# Mutating a minibinder against ribosomal protein L21

The target is ribosomal protein L21 from Raphidophyceae.

Target sequence: MDYAVIEVSGRQFWVYPKQFCYINYLPVWSGTKICLKKVLLIRKNKEIKLGFPHVLNASVQALVLYHLLDRKCIVYKMKPKKKYRRKNGHRQTLTKLRINSFKFK

Starting binder sequence: SIPDDVRRFRREAKRAIDDGDLNRPGRLLVRTARRIAAELLRQALAAGGSRRALRRARRRFERLLKRLDDIVHEDMAQ

Backbone model:
């Protein structure tokens, strides 16, 4: 089964062709086709390659579907507070992609 | 050791898959593969760093990378 591990903004994402995935926010309009070139590892046609740091001539073709808020991030006030445990919710923005295909060569 | 790295990868990848973590297996795979590559390179340089030693290290790395892939593929097929 083909798969890839890509890097987006310092984070790694395991992706499969023709499936959806959620990554860190990309400032790209919904409906835009993008080419993700930071490929750390790719398996295609039963061949597997590891990048040092990225696999040469490899890319992941994807479609940006939409952006969304997901999990809450806890934001503490700037002052040190030894016994203060108040939590303020902060939502992290994600980008949903459709992974279309992998190119390798 | 490289056998220890492979055993640790198998255990940790299975746990990540069982936890439903969609991305942690990929982080583990890349990290483990890079640790193995670095160790094989270090061993080849300690043996003299000849072109022959480096070719042997590369071939062994390719086999080990295939083994890591087989491990993940088996676990994710479930």
């Amino acid at each position: 089964m083909d798969y890839a591990v890509i890097e987006v903004s310092g984070r790694q994402f395991w992706v499969y062709p023709k499936q959806f995935c959620y990554i860190n926010y990309l400032p790209v309009w919904s409906g835009t086709k993008i080419c993700l070139k930071k490929v750390l590892l790719i398996r295609k046609n039963k061949e597997i390659k590891l990048g040092f740091p990225h696999v040469l001539n490899a890319s992941v073709q994807a479609l940006v579907l939409y952006h969304l808020l997901d999990r809450k991030c806890i934001v503490y006030k700037m002052k040190p507070k030894k016994k203060y445990r108040r939590k303020n919710g902060h939502r992290q923005t994600l980008t949903k992609l459709r992974i279309n295909s992998f190119k390798f060569k | 050791s490289i056998p220890d790295d492979v055993r640790r990868f198998r255990r940790e990848a299975k746990r990540a898959i069982d936890d439903g973590d969609l991305n942690r297996p990929g982080r583990l795979l890349v990290r483990t593969a890079r640790r193995i590559a670095a160790e094989l390179l270090r061993q080849a340089l300690a043996a003299g760093g000849s072109r022959r030693a480096l070719r042997r290290a590369r071939r062994r790395f390719e086999r080990l990378l295939k083994r890591l892939d087989d491990i993940v593929h088996e676990d994710m097929a479930q």

All structures and binding outcomes here come from computation, not from experiment.

## 1. N23D

N23D is predicted to be very harmful relative to the starting design, our first reference. In binder helix 2, Asn23 rests against target Phe13 and hydrogen-bonds to the backbone of target Trp14. Asp23 holds no lasting contact, and binder Met76 also leaves Trp14. Aspartate has nearly the same shape, so the likely cost is exchanging an amide hydrogen-bond donor for a negative charge.

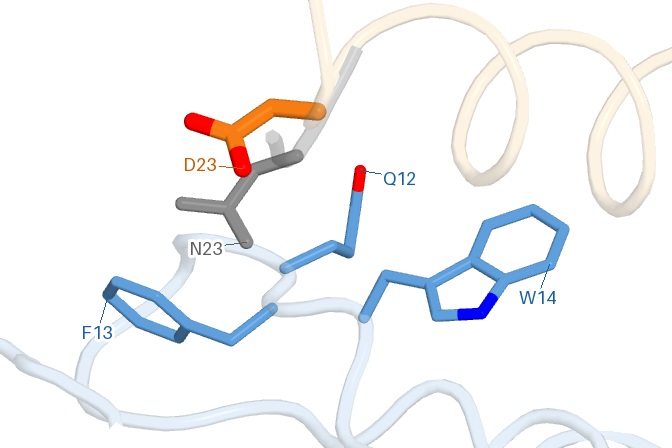
N23D, with the old side chain in gray, the new one in orange, and target Gln12, Phe13 and Trp14 in blue. The close-ups each come from a single predicted structure, whose polar contacts are dashed; the discussion ignores those that don't recur across predictions.

## 2. R34Y

The R34Y variant is expected to be a much weaker binder. Like Arg34 in helix 2, the tyrosine touches target Leu50 and hydrogen-bonds to the backbone of Gly51 and Pro53, and it adds packing against Gly51 and Phe52. However, binder Asn23 loses its hydrogen bond, which may outweigh the local gains.

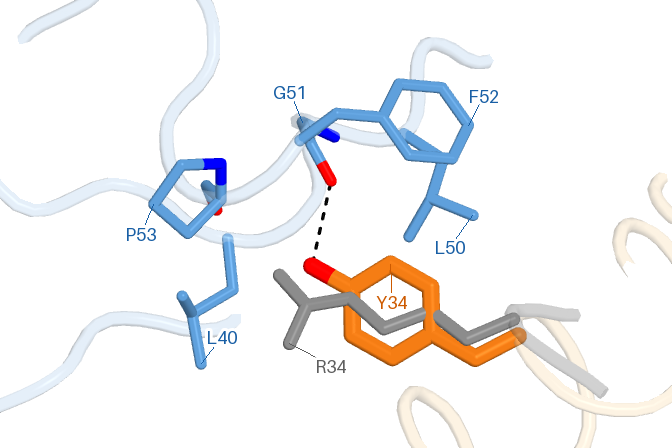
R34Y beside target Leu40, Leu50, Gly51, Phe52 and Pro53.

## 3. L29V/H73E

Together, L29V/H73E are predicted to be severely damaging, and no reliable bound structure emerges. In the reference, binder Leu29 lies against target Tyr3, Trp14 and Leu41, while His73 in binder helix 3 only grazes target Met1. Valine is shorter than leucine and less suited to a helix, making it the likelier cause, though neither mutation is tested alone.

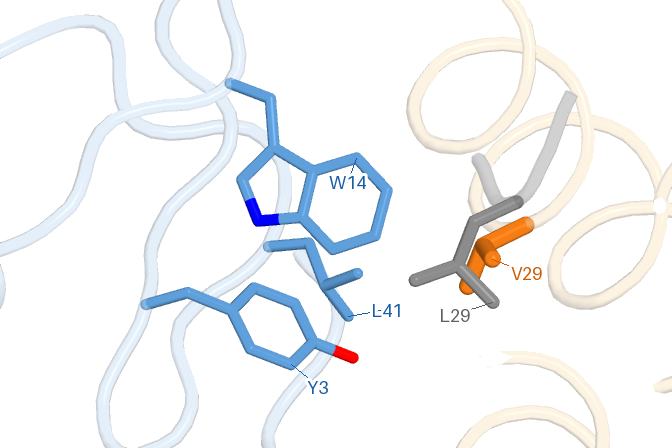
L29V among target Tyr3, Trp14 and Leu41.

## 4. N23R/A37E

N23R/A37E is predicted to be very harmful, leaving the binder's placement uncertain. Long, charged side chains replace both Asn23, which bonds to the target backbone, and Ala37, which touches target Phe52. Losing the asparagine could be enough, judging from variant 1.

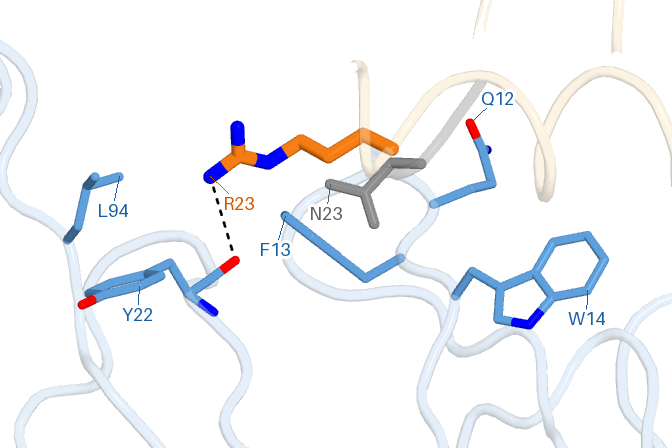
N23R with target Gln12, Phe13, Trp14, Tyr22 and Leu94.

## 5. N23I/R34V

A far weaker binder is expected from N23I/R34V, which cannot be placed on the target with confidence. Both original residues hydrogen-bond to the target backbone, Asn23 at Trp14 and Arg34 at Gly51 and Pro53. The new side chains cannot form hydrogen bonds, so two anchors probably go at once.

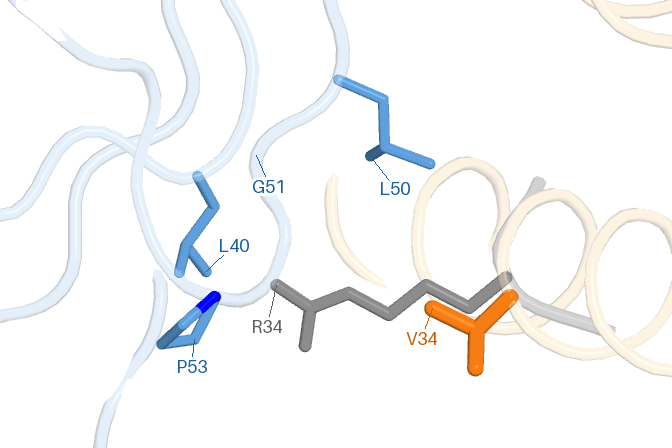
R34V, overlaid on the reference pose, near target Leu40, Leu50, Gly51 and Pro53.

## 6. L65Q

L65Q is predicted to be highly damaging. Leu65, in binder helix 3, sits against target Ile48, whereas the glutamine variant yields no trustworthy complex. Burying a polar amide against this hydrophobic strand residue would plausibly strip away its water with little in return.

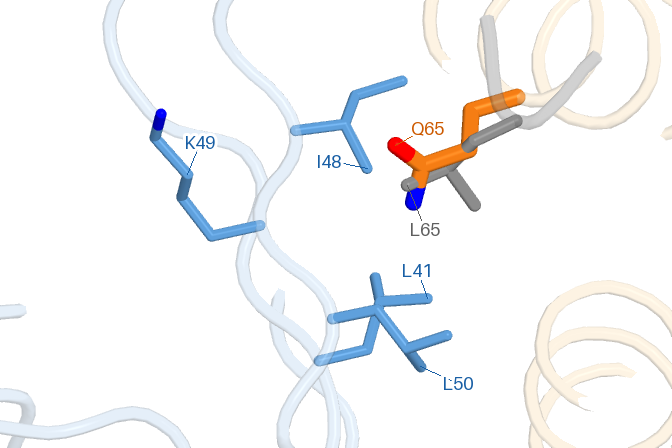
L65Q beside target Leu41, Ile48, Lys49 and Leu50.

## 7. G26A

The prediction for G26A is that it is harmful. Gly26 in helix 2 hardly reaches target Val5 and Trp14, and alanine contacts both. Binder Arg34 also gains target Phe52, but Asn23 loses its hydrogen bond, and binder Leu29 and Val30 lose target Tyr3 and Leu41, respectively. Even one methyl group seems to wedge the helix out of position.

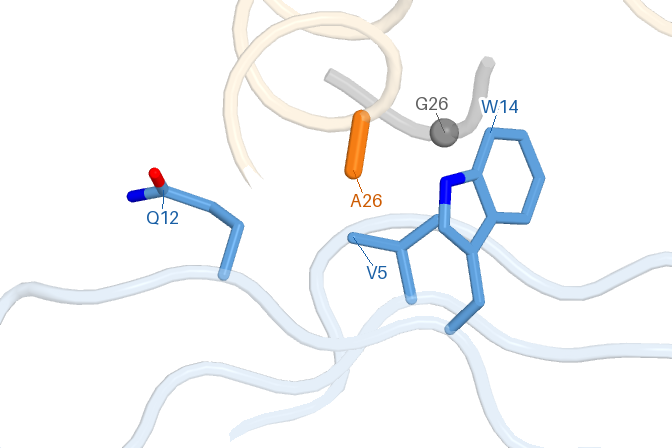
G26A facing target Val5, Gln12 and Trp14.

## 8. A33L

With A33L, the design is expected to be a much weaker binder. Ala33 in helix 2 touches target Leu50, but leucine meets target Leu41 instead. The Asn23 hydrogen bond disappears, binder Leu29 leaves target Tyr3, and binder Phe61 leaves target Leu50. This site, too, appears to lack room for bulk.

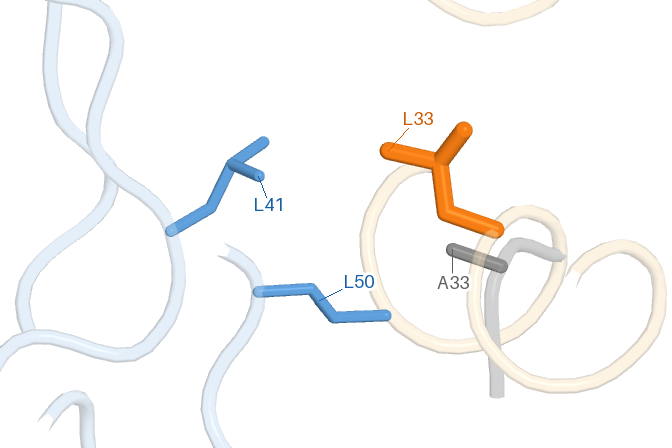
A33L near target Leu41 and Leu50.

## 9. P25K/V30P

P25K/V30P is predicted to be severely damaging, with no dependable binding arrangement. In the reference, binder Pro25 contacts target Trp14, and binder Val30 fits against target Val5, Leu40 and Leu41. Proline lacks a backbone NH and may distort the middle of helix 2, although the new lysine could contribute too.

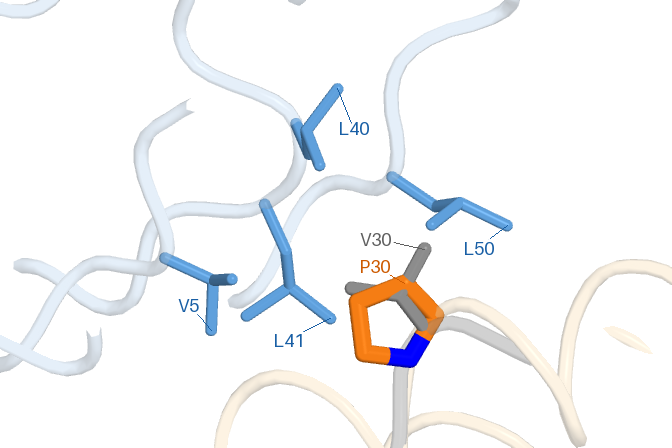
V30P, superimposed on the reference pose, with target Val5, Leu40, Leu41 and Leu50.

## 10. R27S/K66R

R27S/K66R is predicted to be helpful and becomes the reference. Where binder Arg27 leans on target Gln12, serine forms a hydrogen bond to it. In helix 3, Lys66 has no persistent partner, but arginine bonds to the backbone of target Lys46. Either new hydrogen bond, or both, could explain the gain.

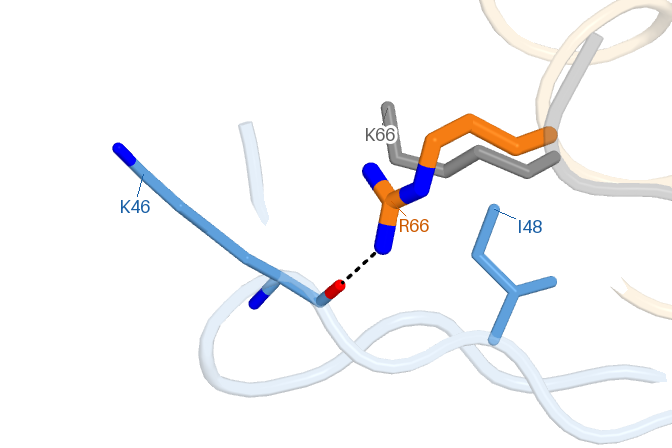
K66R beside target Lys46 and Ile48.

## 11. P25R/L29Q

Against the new reference, P25R/L29Q is predicted to be very harmful, and its bound position is unresolved. Binder Pro25 and Leu29 normally cover target Trp14, with Leu29 also reaching target Tyr3 and Leu41. Charged and polar replacements probably suit this largely hydrophobic patch poorly.

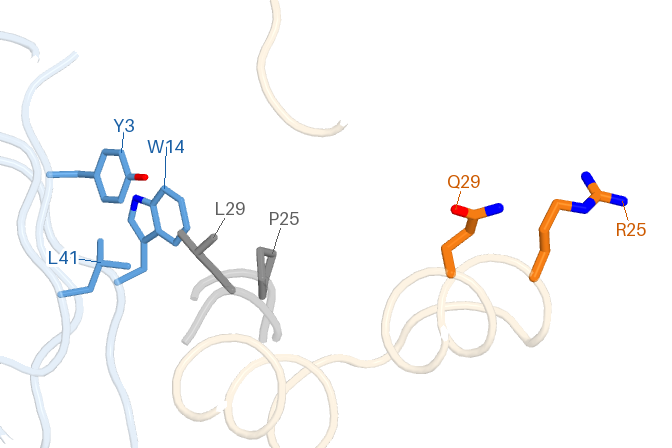
P25R/L29Q, placed on the reference pose, with target Tyr3, Trp14 and Leu41.

## 12. A33G/D75F

A33G/D75F is predicted to be advantageous, and both mutations join the reference. Glycine gives up most of Ala33's contact with target Leu50, while binder position 75 has no stable target contact before or after.

The surrounding packing shifts. Binder Val30 gains target Leu50, and binder Arg34 and Phe61 gain target Phe52. Meanwhile, binder Leu29, Arg34 and Asp69 lose packing against target Trp14, Leu50 and Arg43, respectively. Glycine may let the helix settle differently, consistent with the apparent crowding in A33L, but an indirect effect of Phe75 cannot be excluded.

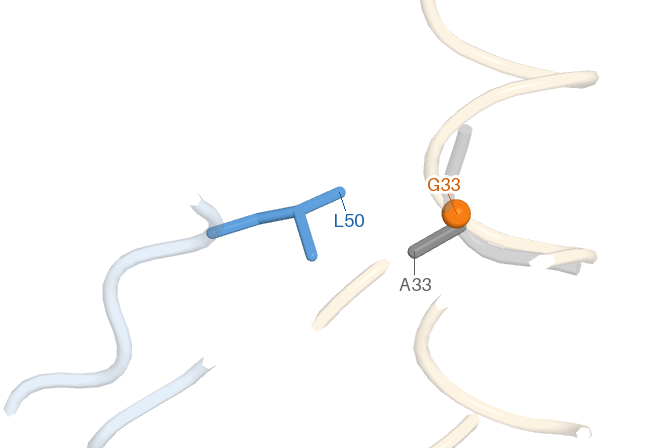
A33G opposite target Leu50.

## 13. S27N/L29A

S27N/L29A is expected to give a far weaker binder. Asn27 keeps serine's hydrogen bond to target Gln12 and adds packing there. Ala29, however, only skims target Leu41, where leucine engages both it and Tyr3. Binder His73 and Met76 also lose target Trp14. The missing leucine is the more plausible cause.

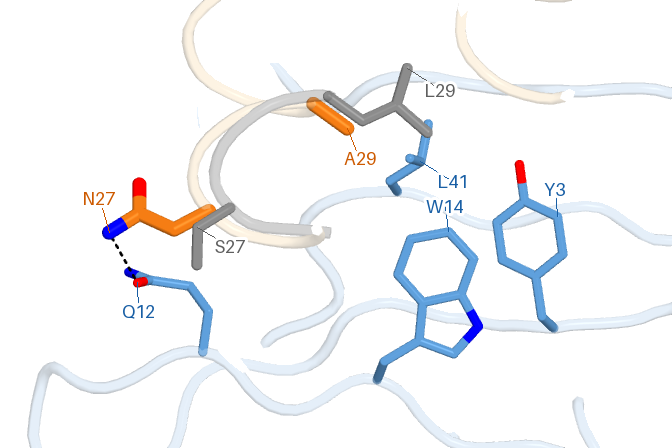
S27N/L29A with target Tyr3, Gln12, Trp14 and Leu41.

## 14. A37S/L65F

The pair A37S/L65F is predicted to be damaging. Ser37 retains alanine's contact with target Phe52, and Phe65 extends beyond leucine's partner, target Ile48, to Leu41 and Leu50. Binder Leu29 regains target Trp14, but binder Val30 and Phe61 lose target Val5 and Phe52, respectively. The larger ring may disturb neighbouring packing, though serine's share is unknown.

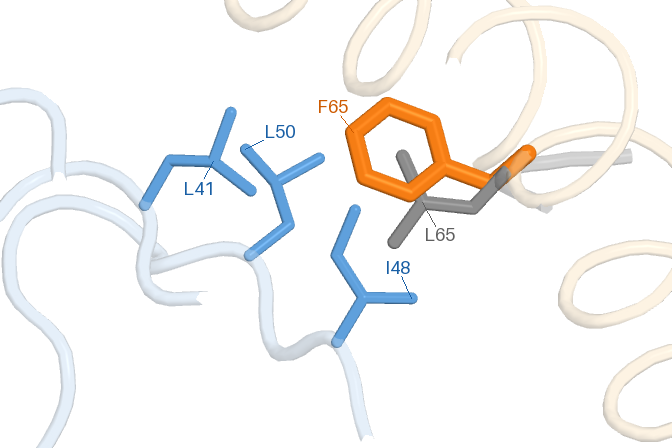
L65F among target Leu41, Ile48 and Leu50.

## 15. L22F/N23Y

L22F/N23Y is predicted to be strongly harmful. Binder position 22 merely brushes target Trp14 with either side chain. Tyr23 still touches target Phe13 but lacks asparagine's bond to the Trp14 backbone, and binder Pro25 loses Trp14 too. Aromatic packing apparently cannot replace that bond.

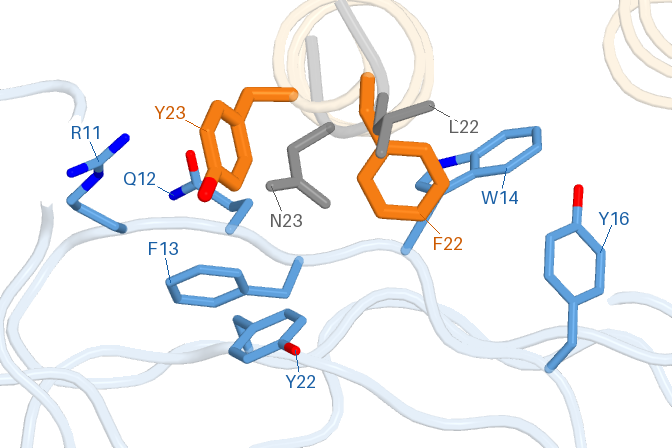
L22F/N23Y near target Arg11, Gln12, Phe13, Trp14, Tyr16 and Tyr22.

## 16. G26M

A much weaker binder is expected with G26M. Methionine contacts target Tyr3, Val5 and Trp14, where glycine makes almost no contact. In exchange, binder Asn23 loses both target Phe13 and its hydrogen bond, and binder Pro25 leaves target Trp14. As with alanine, added bulk seems to displace more valuable interactions.

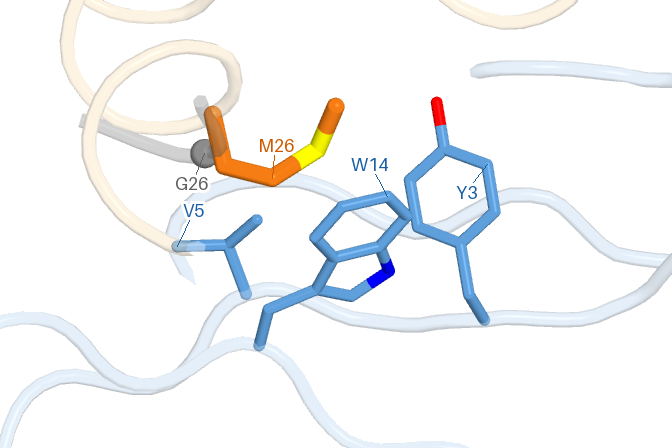
G26M facing target Tyr3, Val5 and Trp14.

## 17. A37D

A37D is predicted to be harmless, with no clear benefit, so the reference keeps Ala37. Both side chains contact target Phe52. The site may be exposed enough for the charge to remain hydrated, which hints that N23R is the greater problem in variant 4.

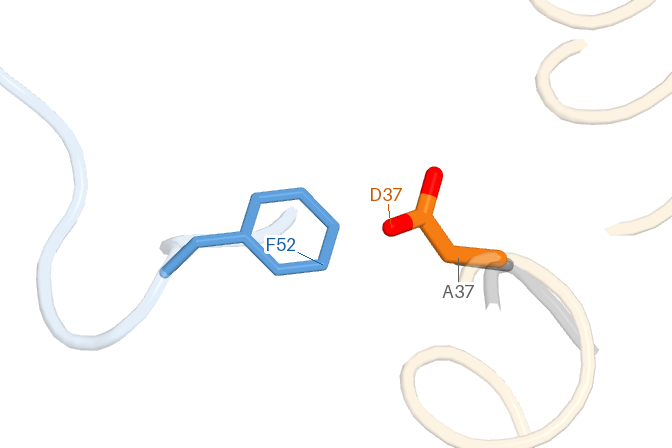
A37D beside target Phe52.

## 18. L22R/N23R

L22R/N23R is predicted to be highly damaging. Arg22, like leucine, scarcely meets target Trp14. Arg23 keeps contact with target Phe13 but loses the backbone hydrogen bond and brings positive charge near target Arg11. The lost bond and repulsion probably both count, even though binder Leu29 regains Trp14.

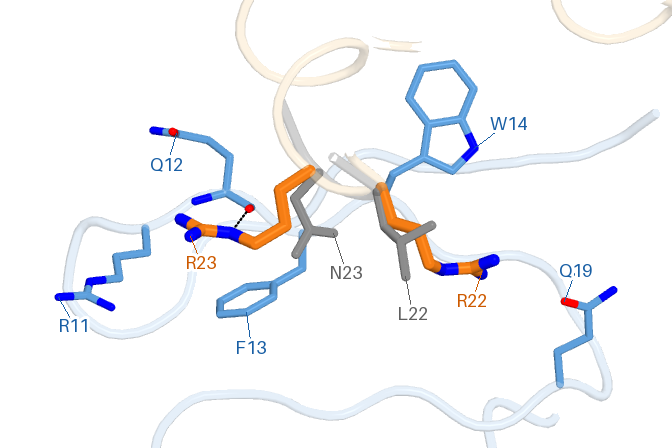
L22R/N23R with target Arg11, Gln12, Phe13, Trp14 and Gln19.

## 19. P25L

The P25L variant is expected to be a stronger binder and becomes the reference. Leucine preserves proline's contact with target Trp14. Binder Leu22 now engages target Trp14 and Tyr16, and binder Leu65 reaches target Lys49. Binder Asp69 and His73 lose packing against target Tyr3, as does binder Val72 against Trp14. A more flexible hydrophobic residue may help this end of helix 2 fit the aromatic surface.

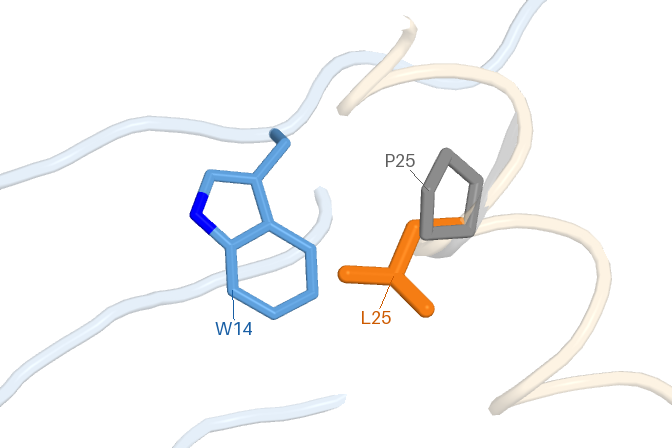
P25L against target Trp14.

## The final design and what the target favors

The best design carries P25L/R27S/A33G/K66R/D75F and is expected to be a much stronger binder than the starting design, with a confidently predicted interface.

Final sequence: SIPDDVRRFRREAKRAIDDGDLNRLGSLLVRTGRRIAAELLRQALAAGGSRRALRRARRRFERLLRRLDDIVHEFMAQ

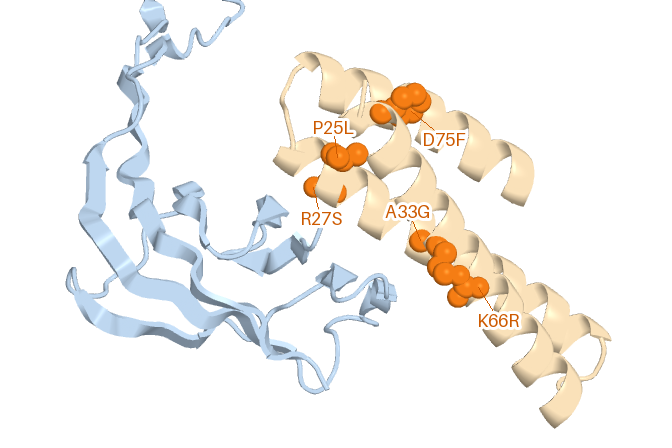
The final complex, with the target in pale blue, the binder in pale orange and the mutated side chains as orange spheres.

The predictions favor a helix 2 tied to the target backbone at two places: binder Asn23 to target Trp14, and binder Arg34 to target Gly51 and Pro53. Every variant that replaces Asn23 or loses its hydrogen bond fares worse. Binder Ser27 and Arg66, favored as a pair, add hydrogen bonds when introduced. Binder Asp69 forms a salt bridge with target Arg43 and a hydrogen bond with Tyr3, though its importance is untested.

Hydrophobic side chains carry much of the remaining modelled interface. Binder Leu22 and Leu25 cover target Trp14, binder Leu29 and Val30 meet the patch around target Leu41, and binder Phe61 and Leu65 lie along target Ile48 to Phe52. The predictions prefer small residues where helix 2 seems to pass closest, with glycine at binder position 26 and glycine or alanine at 33, while position 37 tolerates aspartate.

They disfavor bulk at binder positions 26 and 33, tyrosine at 34 and glutamine at 65. Paired mutations also argue, less directly, against shorter or polar residues at 29 and proline at 30. Against this target, extra contact at one position is a poor predicted trade when it costs the Asn23 hydrogen bond.